Single substitutions in an antibody Fv modelled against Immunity protein 35

The starting design was an antibody Fv that sat against helices and an adjoining loop of Immunity protein 35, mainly through its heavy-chain CDRs. All structures and outcomes came from computational prediction, and nothing was measured in a laboratory.

Target sequence: MSKLVKSAAELIAMARAELKAHDSDCPDGIEITILRNEGSWEFRTSADQATIARPGYPECVAMIVQIGDHLSKQYDVKD

Starting design: VH: EVQLVESGAEVKKPGSSVKVSCKASGGTFGIPTDSWVRQAPGQGLEWMGRIIPGIGSARYAQKFQGRVTITADESTSTAYMELSSLRSEDTAVYYCARFVFSLGDSPFDYWGQGTTVTVSS VL: QSALTQPASVSGSLGQSVTISCTGTSSDMKEEAYVSWYQQHPGKAPNLMIYDTNRGSGVSNRFSGSKSGNTASLTISGLQAEDEADYYCSSKNSNNLKVFGGGTKLTVL

Here is the predicted structure of the unmutated complex.
Amino acid sequence: MSKLVKSAAELIAMARAELKAHDSDCPDGIEITILRNEGSWEFRTSADQATIARPGYPECVAMIVQIGDHLSKQYDVKD
Amino acid sequence: EVQLVESGAEVKKPGSSVKVSCKASGGTFGIPTDSWVRQAPGQGLEWMGRIIPGIGSARYAQKFQGRVTITADESTSTAYMELSSLRSEDTAVYYCARFVFSLGDSPFDYWGQGTTVTVSS
Amino acid sequence: QSALTQPASVSGSLGQSVTISCTGTSSDMKEEAYVSWYQQHPGKAPNLMIYDTNRGSGVSNRFSGSKSGNTASLTISGLQAEDEADYYCSSKNSNNLKVFGGGTKLTVL
Repeated sequence: MSKLVKSAAELIAMARAELKAHDSDCPDGIEITILRNEGSWEFRTSADQATIARPGYPECVAMIVQIGDHLSKQYDVKD
Repeated sequence: EVQLVESGAEVKKPGSSVKVSCKASGGTFGIPTDSWVRQAPGQGLEWMGRIIPGIGSARYAQKFQGRVTITADESTSTAYMELSSLRSEDTAVYYCARFVFSLGDSPFDYWGQGTTVTVSS
Repeated sequence: QSALTQPASVSGSLGQSVTISCTGTSSDMKEEAYVSWYQQHPGKAPNLMIYDTNRGSGVSNRFSGSKSGNTASLTISGLQAEDEADYYCSSKNSNNLKVFGGGTKLTVL
């Protein structure tokens, strides 16, 4: 019942693979990082204004949040 | 294991609307995408659109833009497709499908049994 | 017009191999998009056979997929009677919307 441990890079790669599998309309310029809080973690996104303005950006960010919620229930992140 | 059960067959008059439901049961690993695909008699598959249920975000094929609405109700695990301004050429079997992909696993999809919609004058 | 092109029919004898092609323009089949293959028996819903080069769950290793440029191929080796079905390819167009090929009826002789 203990969670498997993955590196930040592995978790981000998993998120990008899932985005590609379900929705190819994500802009290229979205940076994904991990923020740790109180025994868990979440994805953090950032992008410049040109990327934020692109079609598909709001859905893509929402998917990243949902993927992160799902993965954080199954994996811990190692330092 | 996911099962998709669609609502029953419908007979409609031109100009009316139809709403087909698709109830999912079973657990899903990963983020699902629910698609709607139709098939007219003796013809091929035609993608209509998809929804990502957790987000509620839908996208539609250009051919159906303005006539189709795809929604999801997470509390009942049910997706819906509504097609308006029906014509005789909309006579088809309408399928819902759930695609699931996770790293390290084989990809798979689940399909409903199909809902026959007949549009006749 | 903005469809993926498949042969209308192909045939092969039991135990032989067949290949079904799926060709699009660059606007109908994005180079980076995966191509999927579906099998459909009469009166039944389609079933995912291939997603890019990965087999769907429970799919025999007799089925394989490949892509070169704007042409994808499904190869079925060791043909069996139950392989007789309609086969559809699917990809994404330049607007990132899913499209299907016209379908290929496979007859096993």

Residues are numbered sequentially along each chain, not by an antibody scheme. In heavy-chain CDR-H1, I31 and T33 hydrogen-bonded to target H22. In CDR-H2, R50 and R59 formed salt bridges with target E59 and D25, while CDR-H3 rested on target M14 and A21. Light-chain N96 added a hydrogen bond to target D25. Each candidate carried one substitution and was compared with the template, meaning the best design up to that point.

(1) Heavy-chain F101→H changed a CDR-H3 residue that lay against target A21. The predicted effect was neutral, and the template stayed the same. The histidine kept that contact and hydrogen-bonded to target E18, while heavy-chain L103 moved from target M14 to E18 and L71. Either flat ring apparently served here.

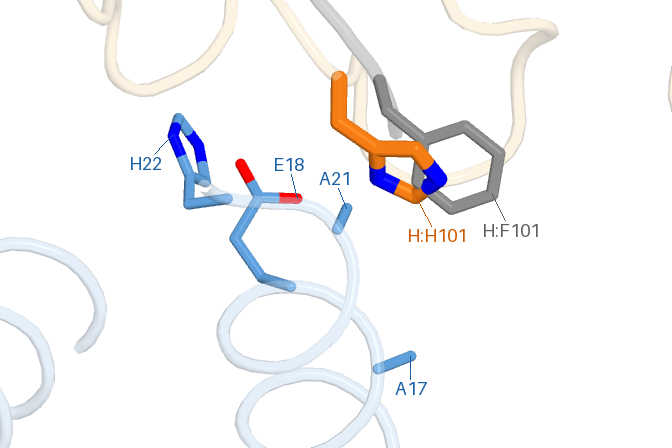
Heavy-chain F101→H beside target A17, E18, A21 and H22, with the old side chain in gray, the new one in orange and target residues in blue. Only one of the repeated predictions is pictured each time, with dashes for its possible hydrogen bonds; a bond that most other predictions lack is treated as absent in the text.

(2) Heavy-chain F29→S removed a CDR-H1 ring that rested on target Q74. The candidate ranked about level with the template and was not kept. The serine only grazed target H70, suggesting that the Q74 contact had contributed little.

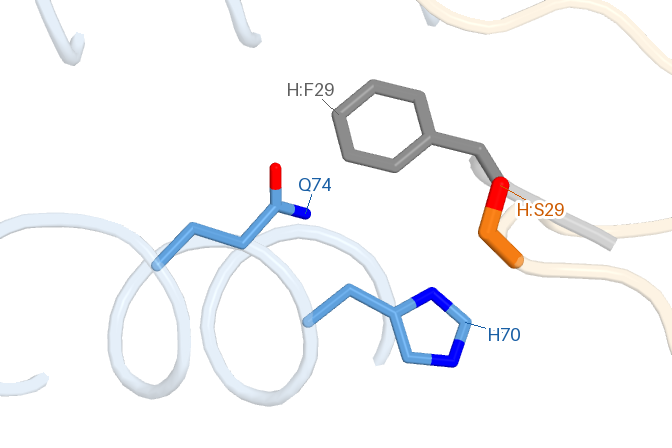
Heavy-chain F29→S with target H70 and Q74.

(3) Heavy-chain G30→H added a side chain where CDR-H1 brushed target H70. This substitution was expected to hurt. The histidine could not be placed reliably, so contacts did not explain the result.

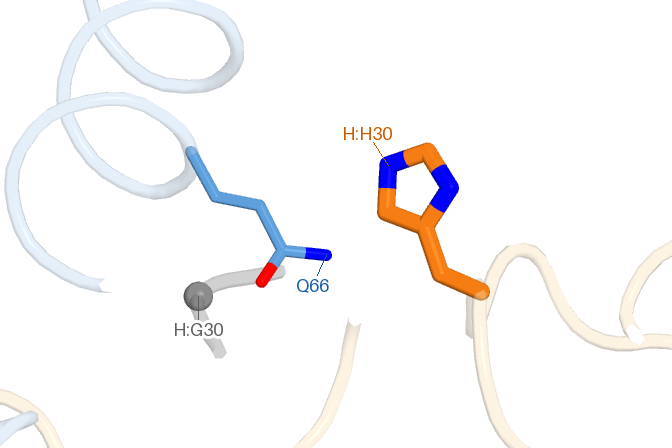
Heavy-chain G30→H near target Q66, with the old binder laid onto the new pose.

(4) Heavy-chain L103→F enlarged a CDR-H3 residue that touched target M14. The candidate was predicted to bind more tightly and became the template. The phenylalanine lay against target E18, I67, H70 and L71, and its backbone hydrogen-bonded to E18. Heavy-chain F101 also reached target A17 and E18. The broader ring probably filled a largely nonpolar patch between the helices better than leucine had.

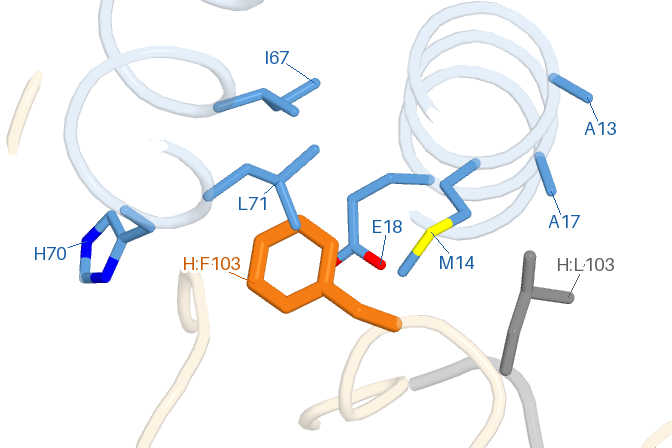
Heavy-chain L103→F among target A13, M14, A17, E18, I67, H70 and L71.

(5) Heavy-chain R50→L replaced a CDR-H2 arginine that paired with target E59 and hydrogen-bonded to the backbone of target H22 and D23. The predicted effect was strongly negative. No dependable pose emerged, plausibly because leucine offered neither the charge nor the hydrogen-bond donors that suited this acidic surface.

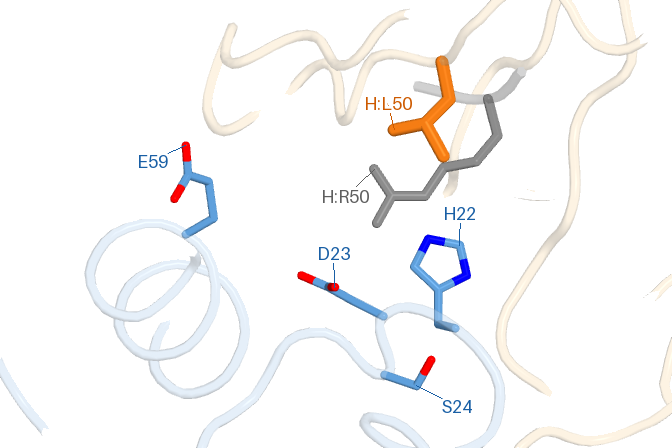
Heavy-chain R50→L with target H22, D23, S24 and E59.

(6) Heavy-chain F101→I exchanged the ring that now covered target A17, E18 and A21 for a branched side chain. The candidate ranked worse. Isoleucine reached only A21, and heavy-chain R50 lost its bond to the target D23 backbone. Since histidine had been tolerated in the earlier template, a flat shape seemed to matter more than hydrophobicity.

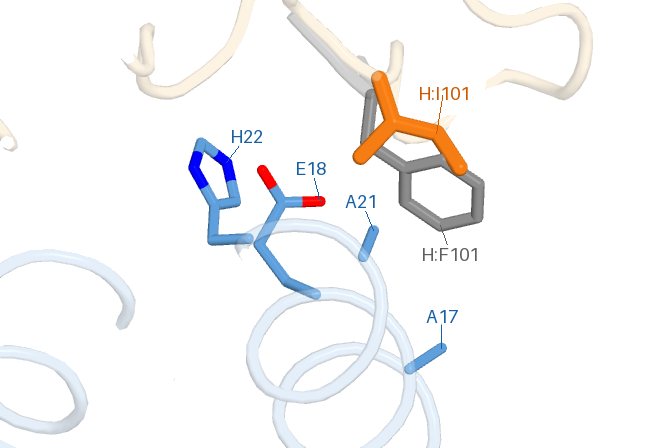
Heavy-chain F101→I with target A17, E18, A21 and H22.

(7) Heavy-chain I31→T altered a CDR-H1 residue that contacted target H22, Q66, I67 and H70 and bonded to H22 through its backbone. The predicted effect was positive, and the substitution was carried forward. Threonine kept the H22 bond and added backbone and side-chain hydrogen bonds to Q66. The pose shifted, with heavy-chain R50 trading its salt bridge from target E59 to D25. A small hydroxyl-bearing residue probably suited the Q66 amide, although the wider rearrangement may also have contributed.

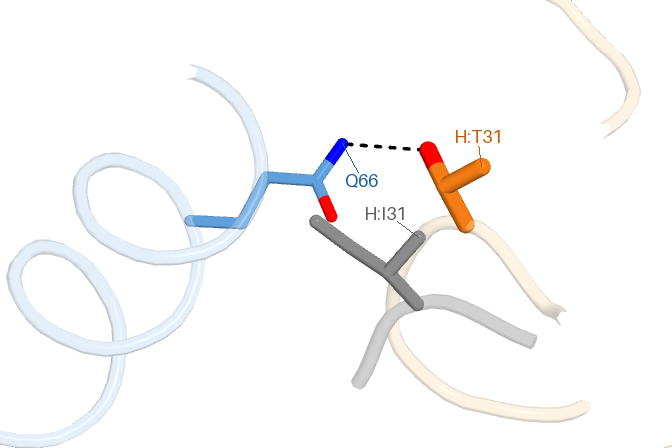
Heavy-chain I31→T beside target Q66, with the old binder superposed on the new pose.

(8) Light-chain K92→L removed a CDR-L3 amine that hydrogen-bonded to the backbone of target S24. This candidate was predicted to bind much more weakly. Its placement was uncertain, but leucine's inability to make that bond was a plausible cause.

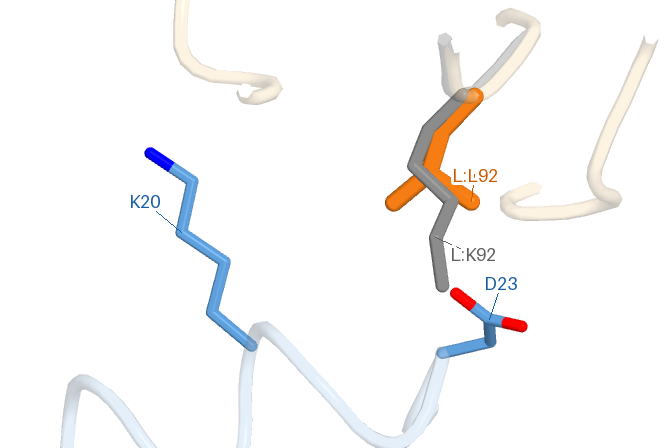
Light-chain K92→L near target K20 and D23, with the old binder overlaid on the new pose.

(9) Light-chain K98→R conserved the charge of a CDR-L3 residue salt-bridged to target D23. It ranked far worse. The bridge survived, but heavy-chain T31 lost its hydrogen bonds to target H22 and Q66. The bulkier arginine may have disturbed the fit across the interface.

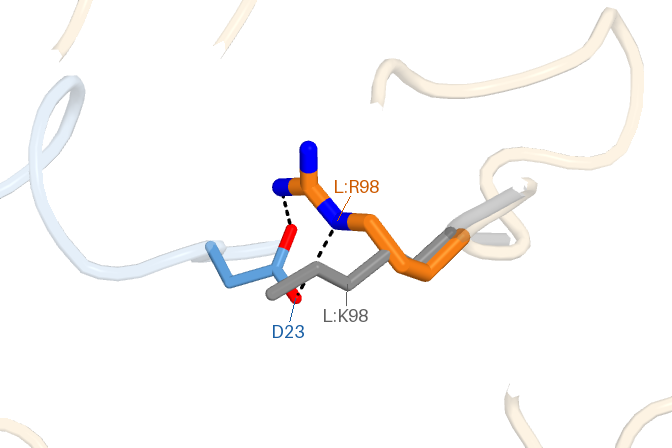
Light-chain K98→R beside target D23, with the old binder laid onto the new pose.

(10) Heavy-chain G54→A added a methyl group at a CDR-H2 position with no consistent target contact. The substitution was expected to hurt considerably. Alanine touched target Q66, and heavy-chain T31 lost its bonds to target H22 and Q66. The methyl possibly crowded the glutamine with which the threonine had paired.

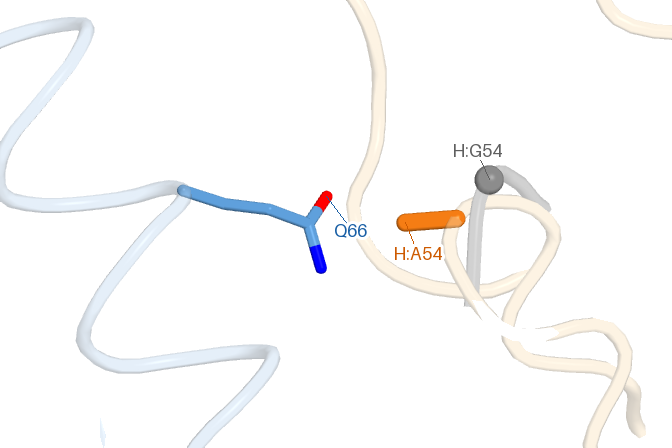
Heavy-chain G54→A beside target Q66, with the old binder superposed on the new pose.

(11) Heavy-chain R59→Q neutralized a CDR-H2 residue that paired with target D25 and leaned on target P55. Much weaker binding was predicted. The model gave no trustworthy pose, though a shorter, uncharged side chain would presumably complement the aspartate poorly.

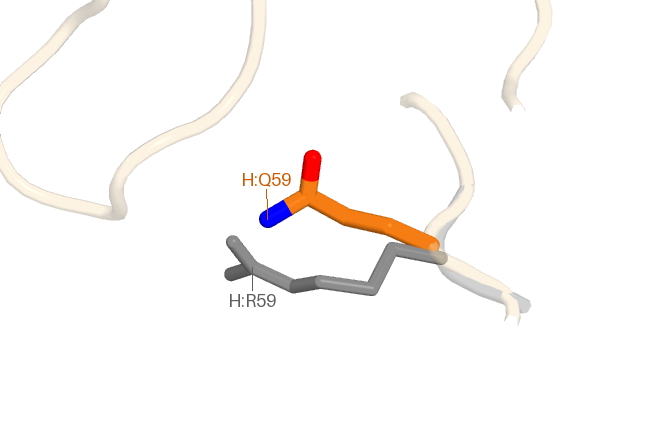
Heavy-chain R59→Q, with the old binder overlaid on the new pose and no target residue close enough to draw.

(12) Heavy-chain F99→M replaced a CDR-H3 residue that lay against target H22 and D23 and bonded to H22 through its backbone. The candidate ranked far below the template. Its contacts could not be assigned with confidence, but flexible methionine may have lacked the shape that supported this part of the interface.

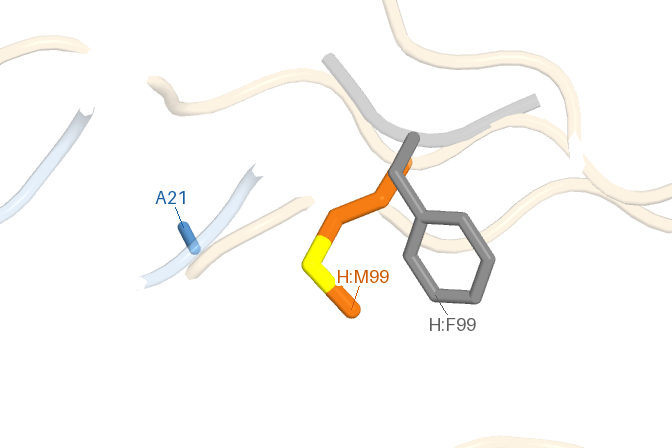
Heavy-chain F99→M near target A21, with the old binder laid onto the new pose.

(13) Heavy-chain F108→N put a small amide where a CDR-H3 ring covered target E18 and A21. The predicted effect was large and negative. Asparagine made no lasting contact, the pose moved, and heavy-chain T31 lost its bonds to target Q66. The ring had probably helped to hold the Fv in position.

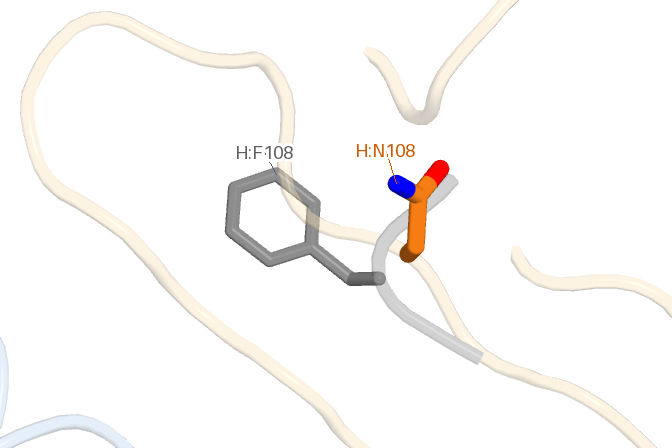
Heavy-chain F108→N, with the old binder superposed on the new pose and no target residue close enough to draw.

(14) Light-chain Y34→R changed a CDR-L1 residue that lay along target K20 and hydrogen-bonded to its backbone. The candidate was predicted to bind far more weakly. Arginine kept both contacts but brought a positive charge close to the lysine. Repulsion may explain why the pose shifted and heavy-chain T31 lost its bonds to target H22 and Q66.

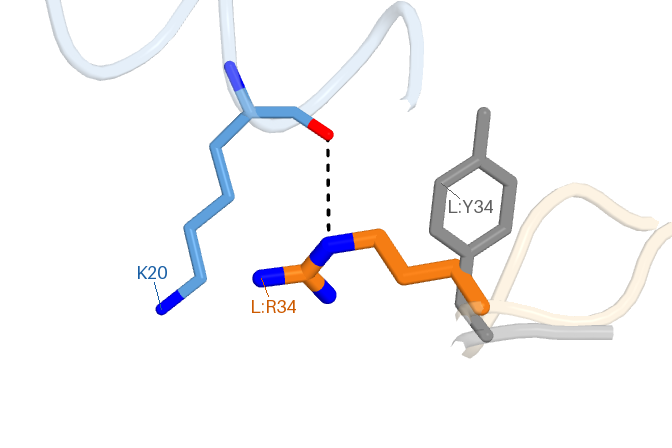
Light-chain Y34→R beside target K20, with the old binder overlaid on the new pose.

(15) Heavy-chain F108→Y added a hydroxyl to the ring covering target E18 and A21. This was expected to help, and the candidate became the template. Tyrosine retained both contacts and hydrogen-bonded to E18, which heavy-chain F101 now also touched. Together with the asparagine result, this suggested that a polar group helped here when the ring was preserved.

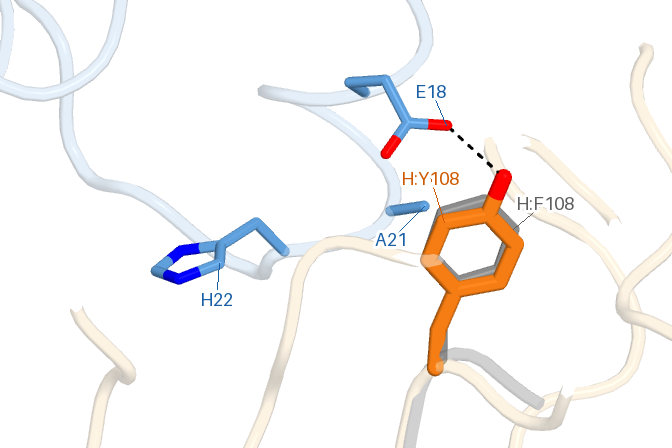
Heavy-chain F108→Y with target E18, A21 and H22.

(16) Heavy-chain F99→T shortened the CDR-H3 side chain lying against target H22 and D23. The candidate ranked worse. Threonine touched H22 and hydrogen-bonded to its backbone but no longer reached D23. That bond may have made the penalty smaller than with methionine, though neither residue matched the ring.

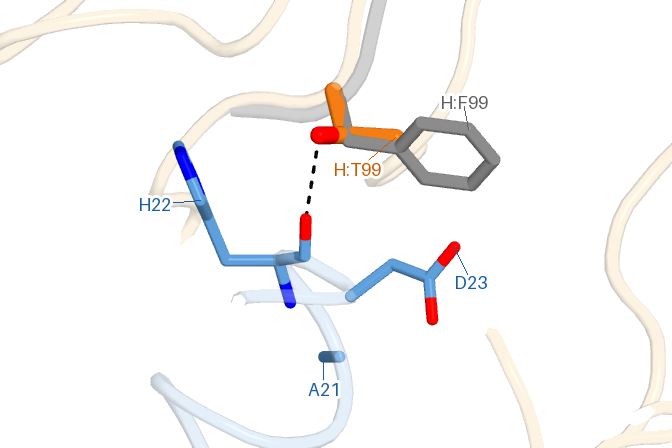
Heavy-chain F99→T with target A21, H22 and D23.

The best design overall was candidate 15, which combined heavy-chain L103→F, I31→T and F108→Y. It ranked far better than the starting design, and its interface was predicted with confidence.

Final design: VH: EVQLVESGAEVKKPGSSVKVSCKASGGTFGTPTDSWVRQAPGQGLEWMGRIIPGIGSARYAQKFQGRVTITADESTSTAYMELSSLRSEDTAVYYCARFVFSFGDSPYDYWGQGTTVTVSS VL: QSALTQPASVSGSLGQSVTISCTGTSSDMKEEAYVSWYQQHPGKAPNLMIYDTNRGSGVSNRFSGSKSGNTASLTISGLQAEDEADYYCSSKNSNNLKVFGGGTKLTVL

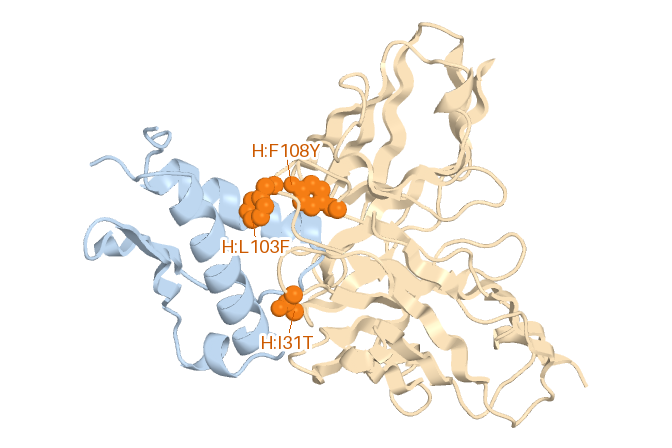
The final complex, with the target in pale blue, the binder in pale orange and the side chains that differ from the start as orange spheres.

Against the target's helices, the predictions favored aromatic side chains in heavy-chain CDR-H3: phenylalanine at 103 spanning target E18, I67, H70 and L71, tyrosine at 108 bonding to target E18, phenylalanine at 99 and a flat ring at 101. Beside target Q66, they favored a hydrogen-bonding threonine at heavy-chain 31 and glycine at heavy-chain 54. The acidic target loop from D23 to D25 was best met by positive residues, namely heavy-chain R50 and R59 and light-chain K92 and K98, while target K20 was better matched by tyrosine than by arginine at light-chain 34.

The predictions disfavored removing those four positive charges, replacing the CDR-H3 rings with non-aromatic side chains, and enlarging the glycines at heavy-chain 30 and 54. Even conserving the charge was not enough at light-chain 98. Several of the largest predicted losses coincided with broken hydrogen bonds between heavy-chain T31 and target Q66, so the favored design paired good local contacts with a pose that left those bonds intact.